The target is a DUF6950 domain-containing protein from Micavibrio aeruginosavorus.

Target sequence: MIHKLKNWPGAFASALSHAQSKPFIWGENDCCLFACNCILAITGVDLARTFRGYNTANEATAHIAGYGGLYELVSAICREHGMPEIPPRQARRGDPVLFEGGFGLTLGICVGDKIVAPGRNSLSSYGILKGLHAWRIE

Starting nanobody sequence: QVQLAESGGGLVQPGGSLRLSCSASGGFIGVEVVGWYRQAPGKQRELVASIIRIGMTVTNYADSVKGRFTISRDNVEKRVYLEMNNLKPEDTAVYYCNAKKSGRDYWGQGTQVTVSS

Modelled complex:
């Protein structure tokens, strides 16, 4: 069961600031690893620990296909760590949100009324109404 | 369930052009990969081009079609296209649209492309 750390708002803000101008790179700063890096800052738990080390879109796609899709991958990992699925409109700052963005099906992090995820050269934001699924971090 | 429909096939002379179109019931929401495959008589089905849309958009092409074919997606029309230029007799095949969603593959019925003088 994961939970937010005492200093999580500052750690989250620092993680967002660090990611703000990073280019999209499979296996470094893609939507899944960005989300996991934010959650690591918030909770001290690296949800990506078992699947880091890939470097290409094809490798990432193969991992996702092994779970049956991105939703299935995220849902399985969140269930393992006691993160219940919630309606996207109930997401709070730091909660992961799955949405359909300009770059396709994407995992992002809620920052209030917006979802953020890596774009090509910086973070992109989307309204929370774009959310399809979300998970709660206690 | 995703129902795919291809169109735009036909007979064309060598050096000619065709534009294949693939539509999906309900559009392509949640579709992670769309691909065009082709199968000539007596040959195995082969990937021609694909679009991956999982957190970023990436296109891939078979070596035999690079520089001649372009895959694209039109979010307004909810279609995926294969623009085929400088067609050669070896491009003759049935072309299939494929969509990958939630771990499942969905296939269209195919459209015939024949390149012949």
């Amino acid at each position: 069961m994961i939970h937010k750390l005492k200093n999580w708002p500052g750690a989250f803000a620092s993680a967002l600031s660090h990611a703000q101008s990073k280019p999209f790179i499979w296996g470094e700063n893609d939507c899944c690893l960005f989300a996991c890096n934010c959650i690591l800052a918030i909770t001290g738990v690296d949800l990506a620990r078992t699947f880091r080390g890939y470097n290409t879109a094809n490798e990432a796609t193969a991992h996702i296909a092994g779970y049956g899709g991105l939703y299935e991958l995220v849902s399985a990992i969140c269930r393992e760590h006691g993160m219940p699925e919630i309606p996207p409109r109930q997401a709070r700052r730091g909660d992961p949100v799955l949405f359909e963005g300009g770059f396709g099906l994407t995992l992002g992090i809620c920052v209030g009324d917006k979802i953020v995820a890596p774009g090509r050269n910086s973070l992109s934001s989307y309204g929370i109404l774009k959310g399809l699924h979300a998970w709660r971090i206690e | 369930q995703v129902q795919l429909a291809e169109s735009g096939g036909g007979l064309v002379q060598p050096g000619g052009s065709l534009r294949l179109s693939c539509s999906a019931s309900g559009g392509f929401i949640g579709v992670e990969v769309v691909g065009w495959y082709r199968q000539a008589p007596g040959k195995q089905r082969e990937l021609v081009a694909s679009i991956i849309r999982i957190g970023m958009t990436v296109t891939n092409y078979a070596d035999s079609v690079k520089g001649r074919f372009t895959i694209s997606r039109d979010n307004v029309e909810k279609r995926v296209y294969l623009e085929m230029n400088n067609l050669k007799p070896e491009d003759t095949a049935v072309y299939y649209c494929n969509a990958k969603k939630s771990g499942r593959d969905y296939w269209g019925q195919g459209t015939q492309v024949t390149v012949s003088s």

All structures and outcomes described here are computed predictions, and none has been checked by experiment.

## Positions 54 and 102

The first mutant of the nanobody has alanine in place of Ile54 and tyrosine in place of Ser102. Ile54, in CDR2, rests against target Ile64, while Ser102, in CDR3, grazes target Gly68 and Glu72. The pair is predicted to impair binding severely. No reliable complex emerges, possibly because alanine is too short to keep the hydrophobic contact. The starting design remains the parent, the best so far, which only an improved mutant replaces.

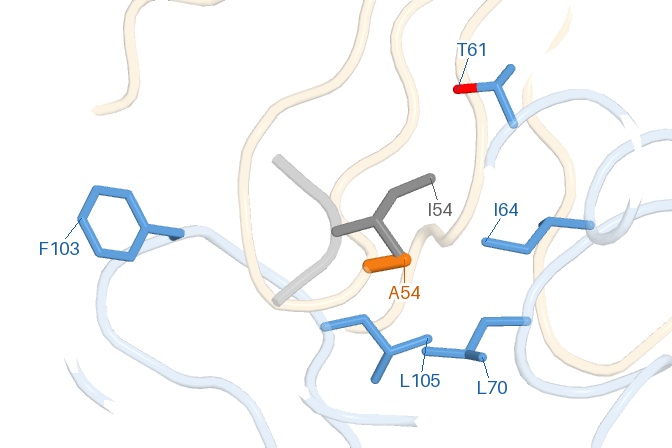
Alanine (orange) in place of Ile54 (gray), with target Thr61, Ile64, Leu70 and Leu105 in blue. Each close-up shows one of several predicted models, with close polar atoms joined by dashes; the discussion ignores those that don't recur across predictions.

## Position 57

Glycine stands in place of Thr57, a CDR2 residue that only brushes target Phe103. Predicted binding is essentially unchanged, and the parent stays. Gly57 skims target Trp26, and contacts elsewhere are both gained and lost, suggesting that the threonine side chain contributes little.

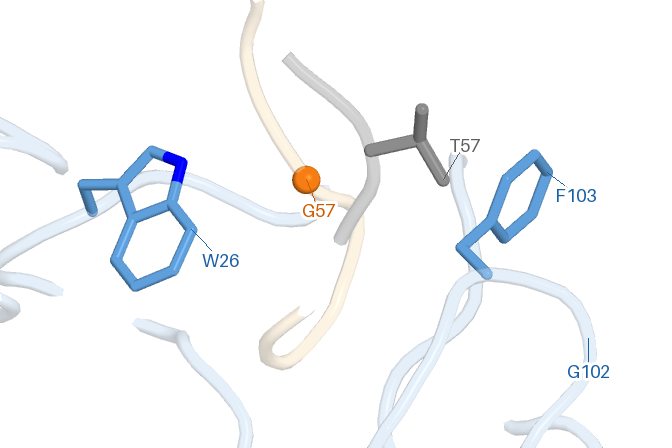
Glycine in place of Thr57, with target Trp26, Gly102 and Phe103.

## Position 30

In CDR1, alanine goes in place of Gly30, whose backbone hydrogen-bonds to target Glu100. This swap is predicted to improve binding, and the mutant becomes the parent. Ala30 keeps the bond and also meets target Leu105, so the gain probably comes from seating a methyl group against a nonpolar side chain.

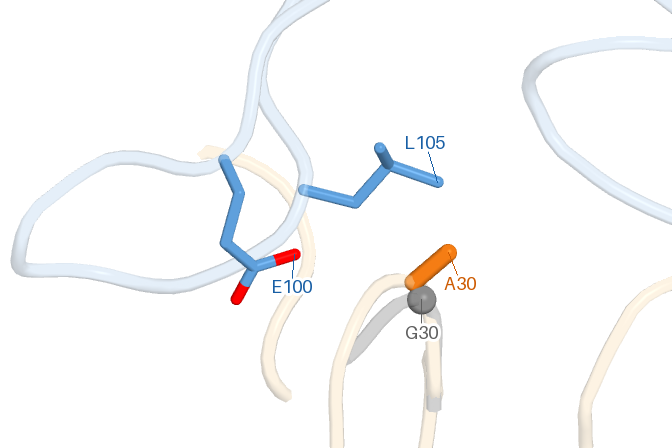
Alanine in place of Gly30, with target Glu100 and Leu105.

## Positions 30 and 32

Glycine in place of Ala30 is paired with aspartate in place of Glu32. Both old residues touch target Leu105, and Glu32 also contacts target Gly69 and hydrogen-bonds to the Leu70 backbone. The swaps are predicted to impair binding greatly, leaving no dependable placement for the nanobody. Since the starting design tolerates Gly30, suspicion falls on aspartate, which may be too short to reach that backbone.

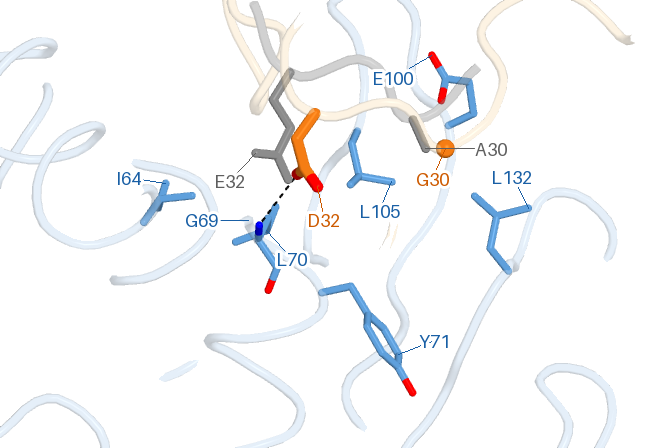
Aspartate in place of Glu32 and glycine in place of Ala30, with target Gly69, Leu70, Glu100 and Leu105.

## Positions 29 and 30

This mutant carries threonine in place of Ile29, which leans on target Glu100, and glycine in place of Ala30, which contacts Glu100 and Leu105. It is predicted to impair binding. Both new residues still engage Glu100, but position 30 no longer reaches Leu105, a loss that could alone account for the result.

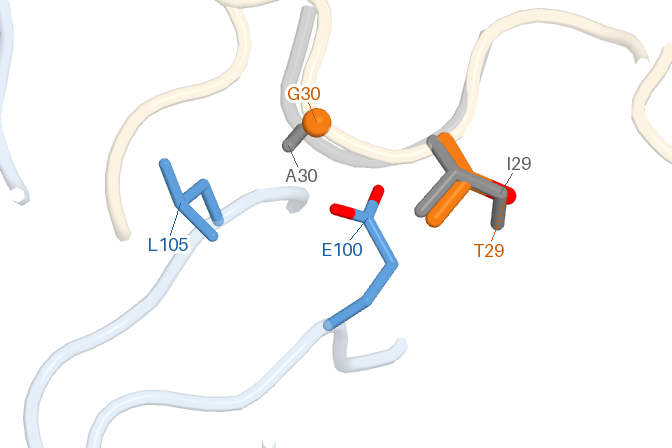
Glycine in place of Ala30 and threonine in place of Ile29, with target Glu100 and Leu105.

## Positions 29 and 54

Valine in place of Ile29 and threonine in place of Ile54 alter the side chains lying against target Glu100 and Ile64, respectively. Together they are predicted to impair binding sharply. The model finds no convincing complex. A polar hydroxyl beside Ile64 is a plausible cause, although the two swaps cannot be separated.

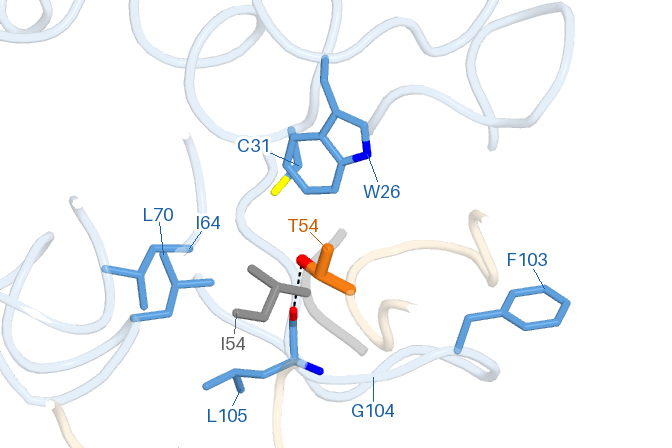
Threonine in place of Ile54, with target Ile64, Leu70, Phe103 and Leu105.

## Positions 58 and 102

Alanine in place of Val58 accompanies isoleucine in place of Ser102. Val58, in CDR2, sits against target Trp26 and Ala57, whereas Ser102 makes only glancing contact. The combination is predicted to impair binding. Ala58 scarcely reaches either partner, and Ile102 merely skims target Gly68, Tyr71 and Glu72, so the lost packing seems to go uncompensated.

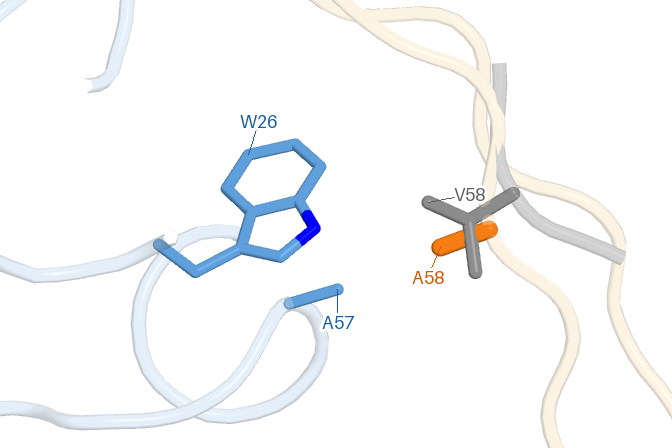
Alanine in place of Val58, with target Trp26 and Ala57.

## Position 52

Here asparagine is in place of Ile52, a CDR2 residue packed against target Ala57. This single swap is predicted to impair binding severely. Asn52 trades that contact for a hydrogen bond to target Thr61. An amide must shed water to enter an interface, and the new bond probably cannot repay both that cost and the lost packing.

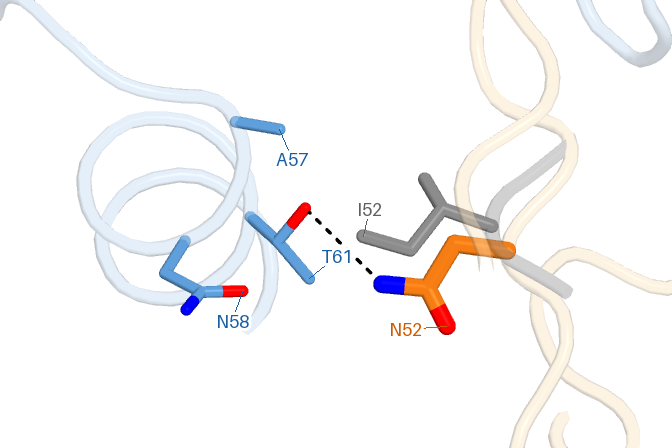
Asparagine in place of Ile52, with target Ala57, Asn58 and Thr61.

## Positions 29 and 103

The swaps are phenylalanine in place of Ile29, beside target Glu100, and asparagine in place of Gly103, which links CDR3 to target Gly68 by a backbone hydrogen bond. They are predicted to impair binding greatly. Without a trustworthy complex, the contacts cannot show which is responsible.

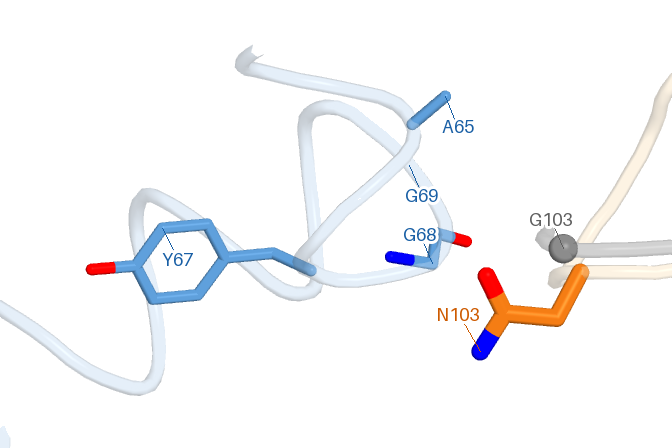
Asparagine in place of Gly103, overlaid on the parent's pose, with target Ala65, Tyr67, Gly68 and Gly69.

## Positions 53 and 55

CDR2 receives tyrosine in place of Arg53 and valine in place of Gly55. Both old residues hydrogen-bond, backbone to backbone, with target Leu105, and Arg53 also touches target Gly104 and forms a salt bridge with Glu100. The swaps are predicted to impair binding markedly, and no credible arrangement results. Branching close to the backbone at position 55 might disturb the pairing, though tyrosine may also contribute.

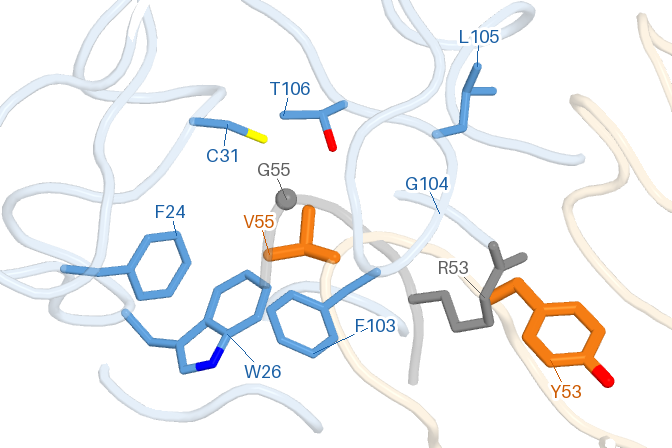
Valine in place of Gly55 and tyrosine in place of Arg53, with target Phe103, Gly104 and Leu105.

## Positions 33 and 53

Isoleucine in place of Val33 comes with leucine in place of Arg53. Val33, in CDR1, grazes target Thr61, while Arg53 pairs with target Glu100. This mutant is predicted to improve binding and becomes the parent. Ile33 has no steady target contact, and Leu53 keeps only the backbone bond to target Leu105. The salt bridge appears dispensable, but the contacts do not explain the gain.

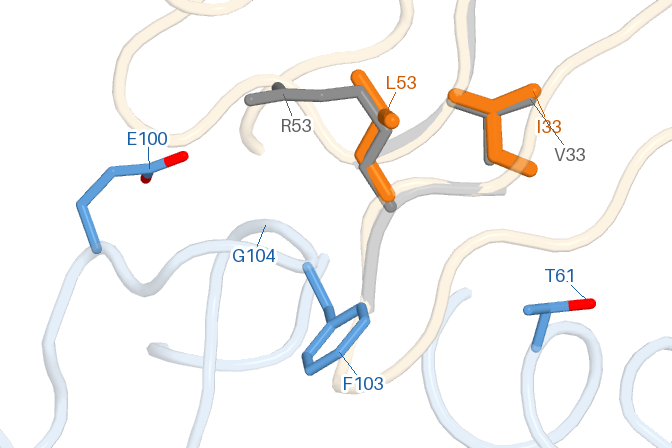
Leucine in place of Arg53 and isoleucine in place of Val33, with target Thr61, Glu100 and Gly104.

## Positions 54 and 102 again

Threonine in place of Ile54, the partner of target Ile64, is now combined with alanine in place of the lightly engaged Ser102. The pair is predicted to impair binding severely, with no reliable complex. Every mutant that alters Ile54 behaves this way, which points to a need for its hydrophobic bulk, although none changes it alone.

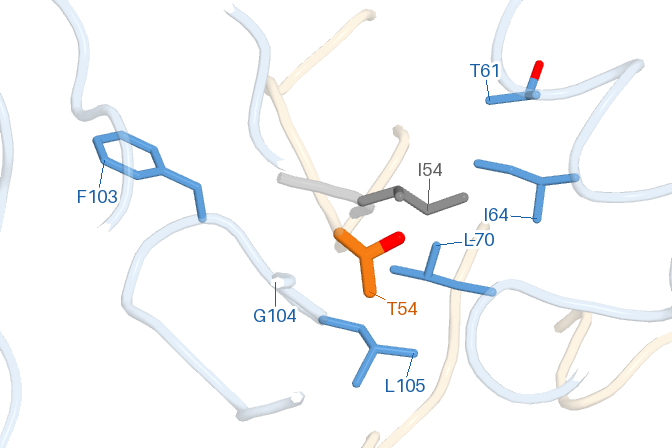
Threonine in place of Ile54, overlaid on the parent's pose, with target Thr61, Ile64, Leu70 and Leu105.

## Position 53

Glutamate goes in place of Leu53, whose backbone bonds to target Leu105. The swap is predicted to impair binding greatly. That bond survives, although binder Met56 loses contact with target Gly119. Because both arginine and leucine are accommodated here, repulsion from nearby target Glu100 is a likely explanation.

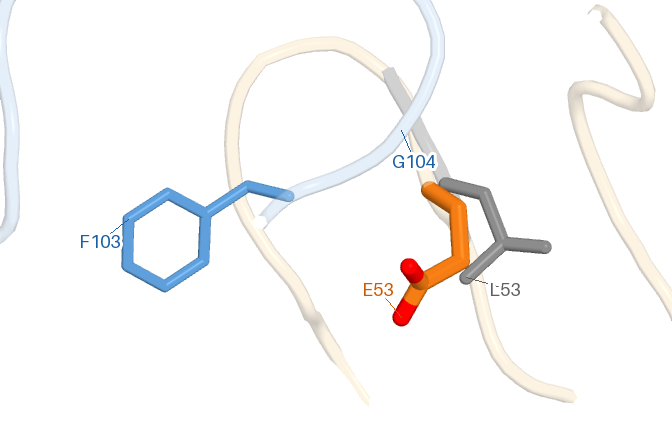
Glutamate in place of Leu53, with target Phe103 and Gly104.

## Positions 55 and 102

This mutant has histidine in place of Gly55, another backbone partner of target Leu105, and arginine in place of Ser102, which brushes target Gly68 and Glu72. It is predicted to impair binding. His55 keeps the backbone bond, contacts target Phe24, Asp30 and Thr106, and hydrogen-bonds to the Cys31 and Pro118 backbones. Arg102 meets target Tyr71 and forms a salt bridge with Glu72. Binder Ala30, however, loses target Leu105, hinting that the added bulk disturbs the existing fit.

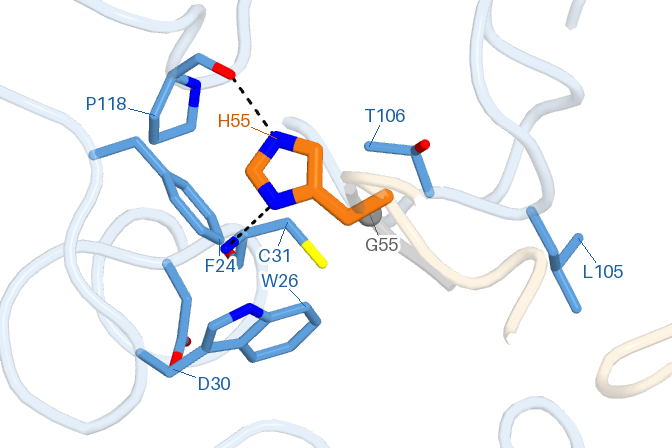
Histidine in place of Gly55, with target Phe24, Asp30, Cys31, Thr106 and Pro118.

## Position 28

Tyrosine in place of Phe28 adds a hydroxyl to a CDR1 residue that hardly reaches target Glu100. The change is predicted to impair binding sharply. Tyr28 is just as marginal, and binder Met56 loses target Gly119, but these contacts do not account for so large an effect.

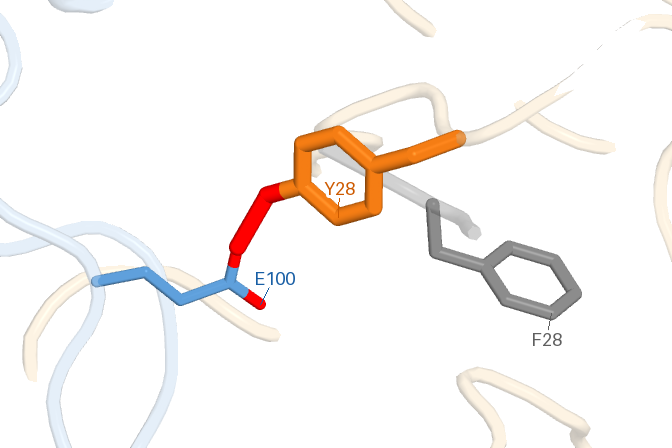
Tyrosine in place of Phe28, with target Glu100 and the parent overlaid on the mutant's pose.

## Position 58

Histidine is put in place of Val58, which lies against target Trp26 and Ala57. The swap is predicted to improve binding and is carried forward. His58 retains only Ala57, but binder Ile52 gains packing with that residue, binder Met56 with target Trp26, and binder Asn60 hydrogen-bonds to target Asn58. The benefit may therefore be indirect, through better seating of CDR2.

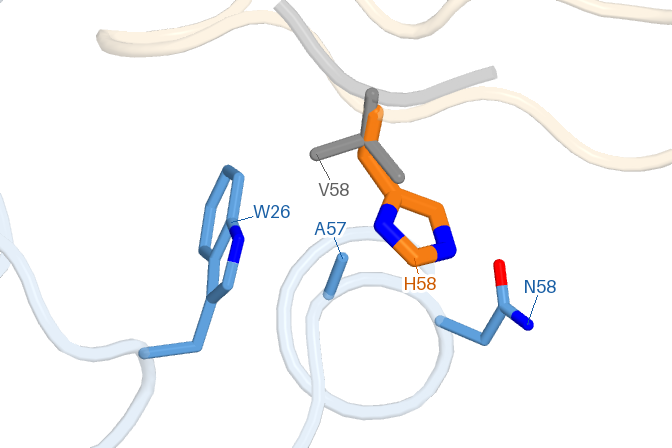
Histidine in place of Val58, with target Trp26, Ala57 and Asn58.

## Position 30 again

Leucine in place of Ala30 enlarges a residue that bonds to target Glu100 and touches Leu105. This is predicted to impair binding. Leu30 keeps both contacts and also reaches target Leu132, so no lost contact explains the result. With alanine favored over both glycine and leucine, the site seems to suit a small side chain.

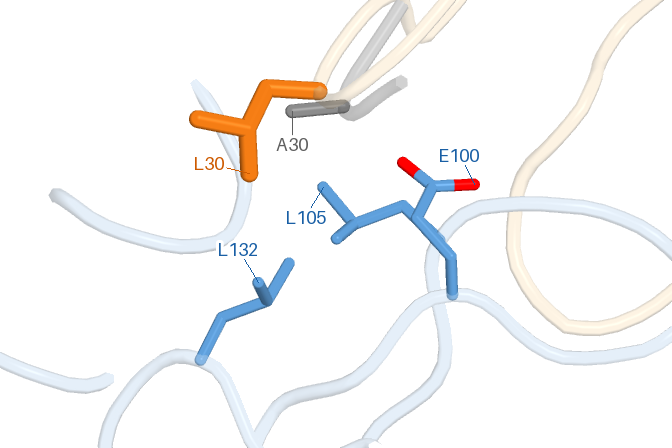
Leucine in place of Ala30, with target Glu100, Leu105 and Leu132.

## Position 103

Tyrosine stands in place of Gly103, the backbone partner of target Gly68. Predicted binding stays about the same, and the parent is kept. Tyr103 spreads over target Ile64, Ala65, Gly68 and Gly69, but the backbone bond disappears and binder Glu32 loses target Leu105. The gains and losses probably cancel.

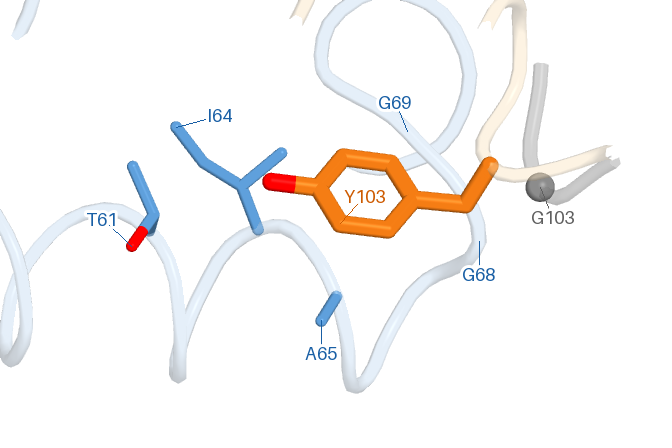
Tyrosine in place of Gly103, with target Ile64, Ala65, Gly68 and Gly69.

## The resulting design

The best design has alanine in place of Gly30, isoleucine in place of Val33, leucine in place of Arg53 and histidine in place of Val58. Together these swaps are predicted to improve binding greatly over the start, with a confidently modelled interface.

Final sequence: QVQLAESGGGLVQPGGSLRLSCSASGGFIAVEIVGWYRQAPGKQRELVASIILIGMTHTNYADSVKGRFTISRDNVEKRVYLEMNNLKPEDTAVYYCNAKKSGRDYWGQGTQVTVSS

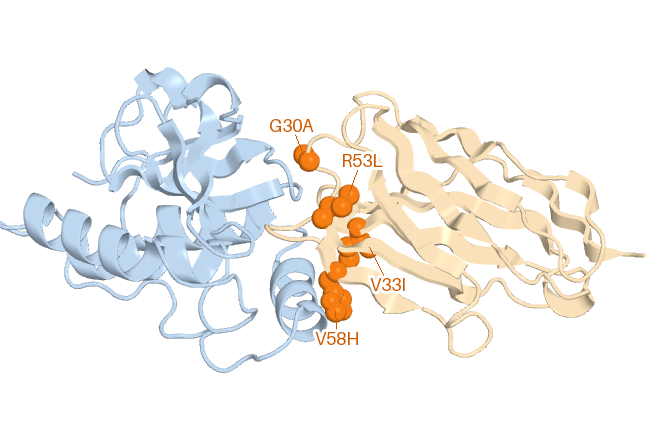
The final complex, with the target pale blue, the binder pale orange and the side chains that differ from the start as orange spheres.

The predictions favor a binder that combines backbone hydrogen bonds with well-fitted nonpolar packing. Binder Leu53 and Gly55 pair with the backbone of target Leu105, and binder Gly103 with target Gly68. Framework Arg73 and Asn75 bond to the backbone of target Gly102, and framework Asn60 to target Asn58.

In CDR2, the models prefer hydrophobic Ile52 against target Ala57 and Thr61, probably Ile54 against target Ile64, and histidine over valine at position 58. Binder Met56, never varied, lies among target Phe24, Trp26, Phe103, Gly119 and Arg120. In CDR1, they favor phenylalanine at 28, alanine at 30 and, apparently, the reach of glutamate at 32.

The predictions argue against small or polar replacements at binder positions 52 and 54, negative charge at 53, tyrosine at 28, leucine at 30 and, less certainly, added bulk at 55. Extra contacts alone are a poor guide to predicted binding on this surface.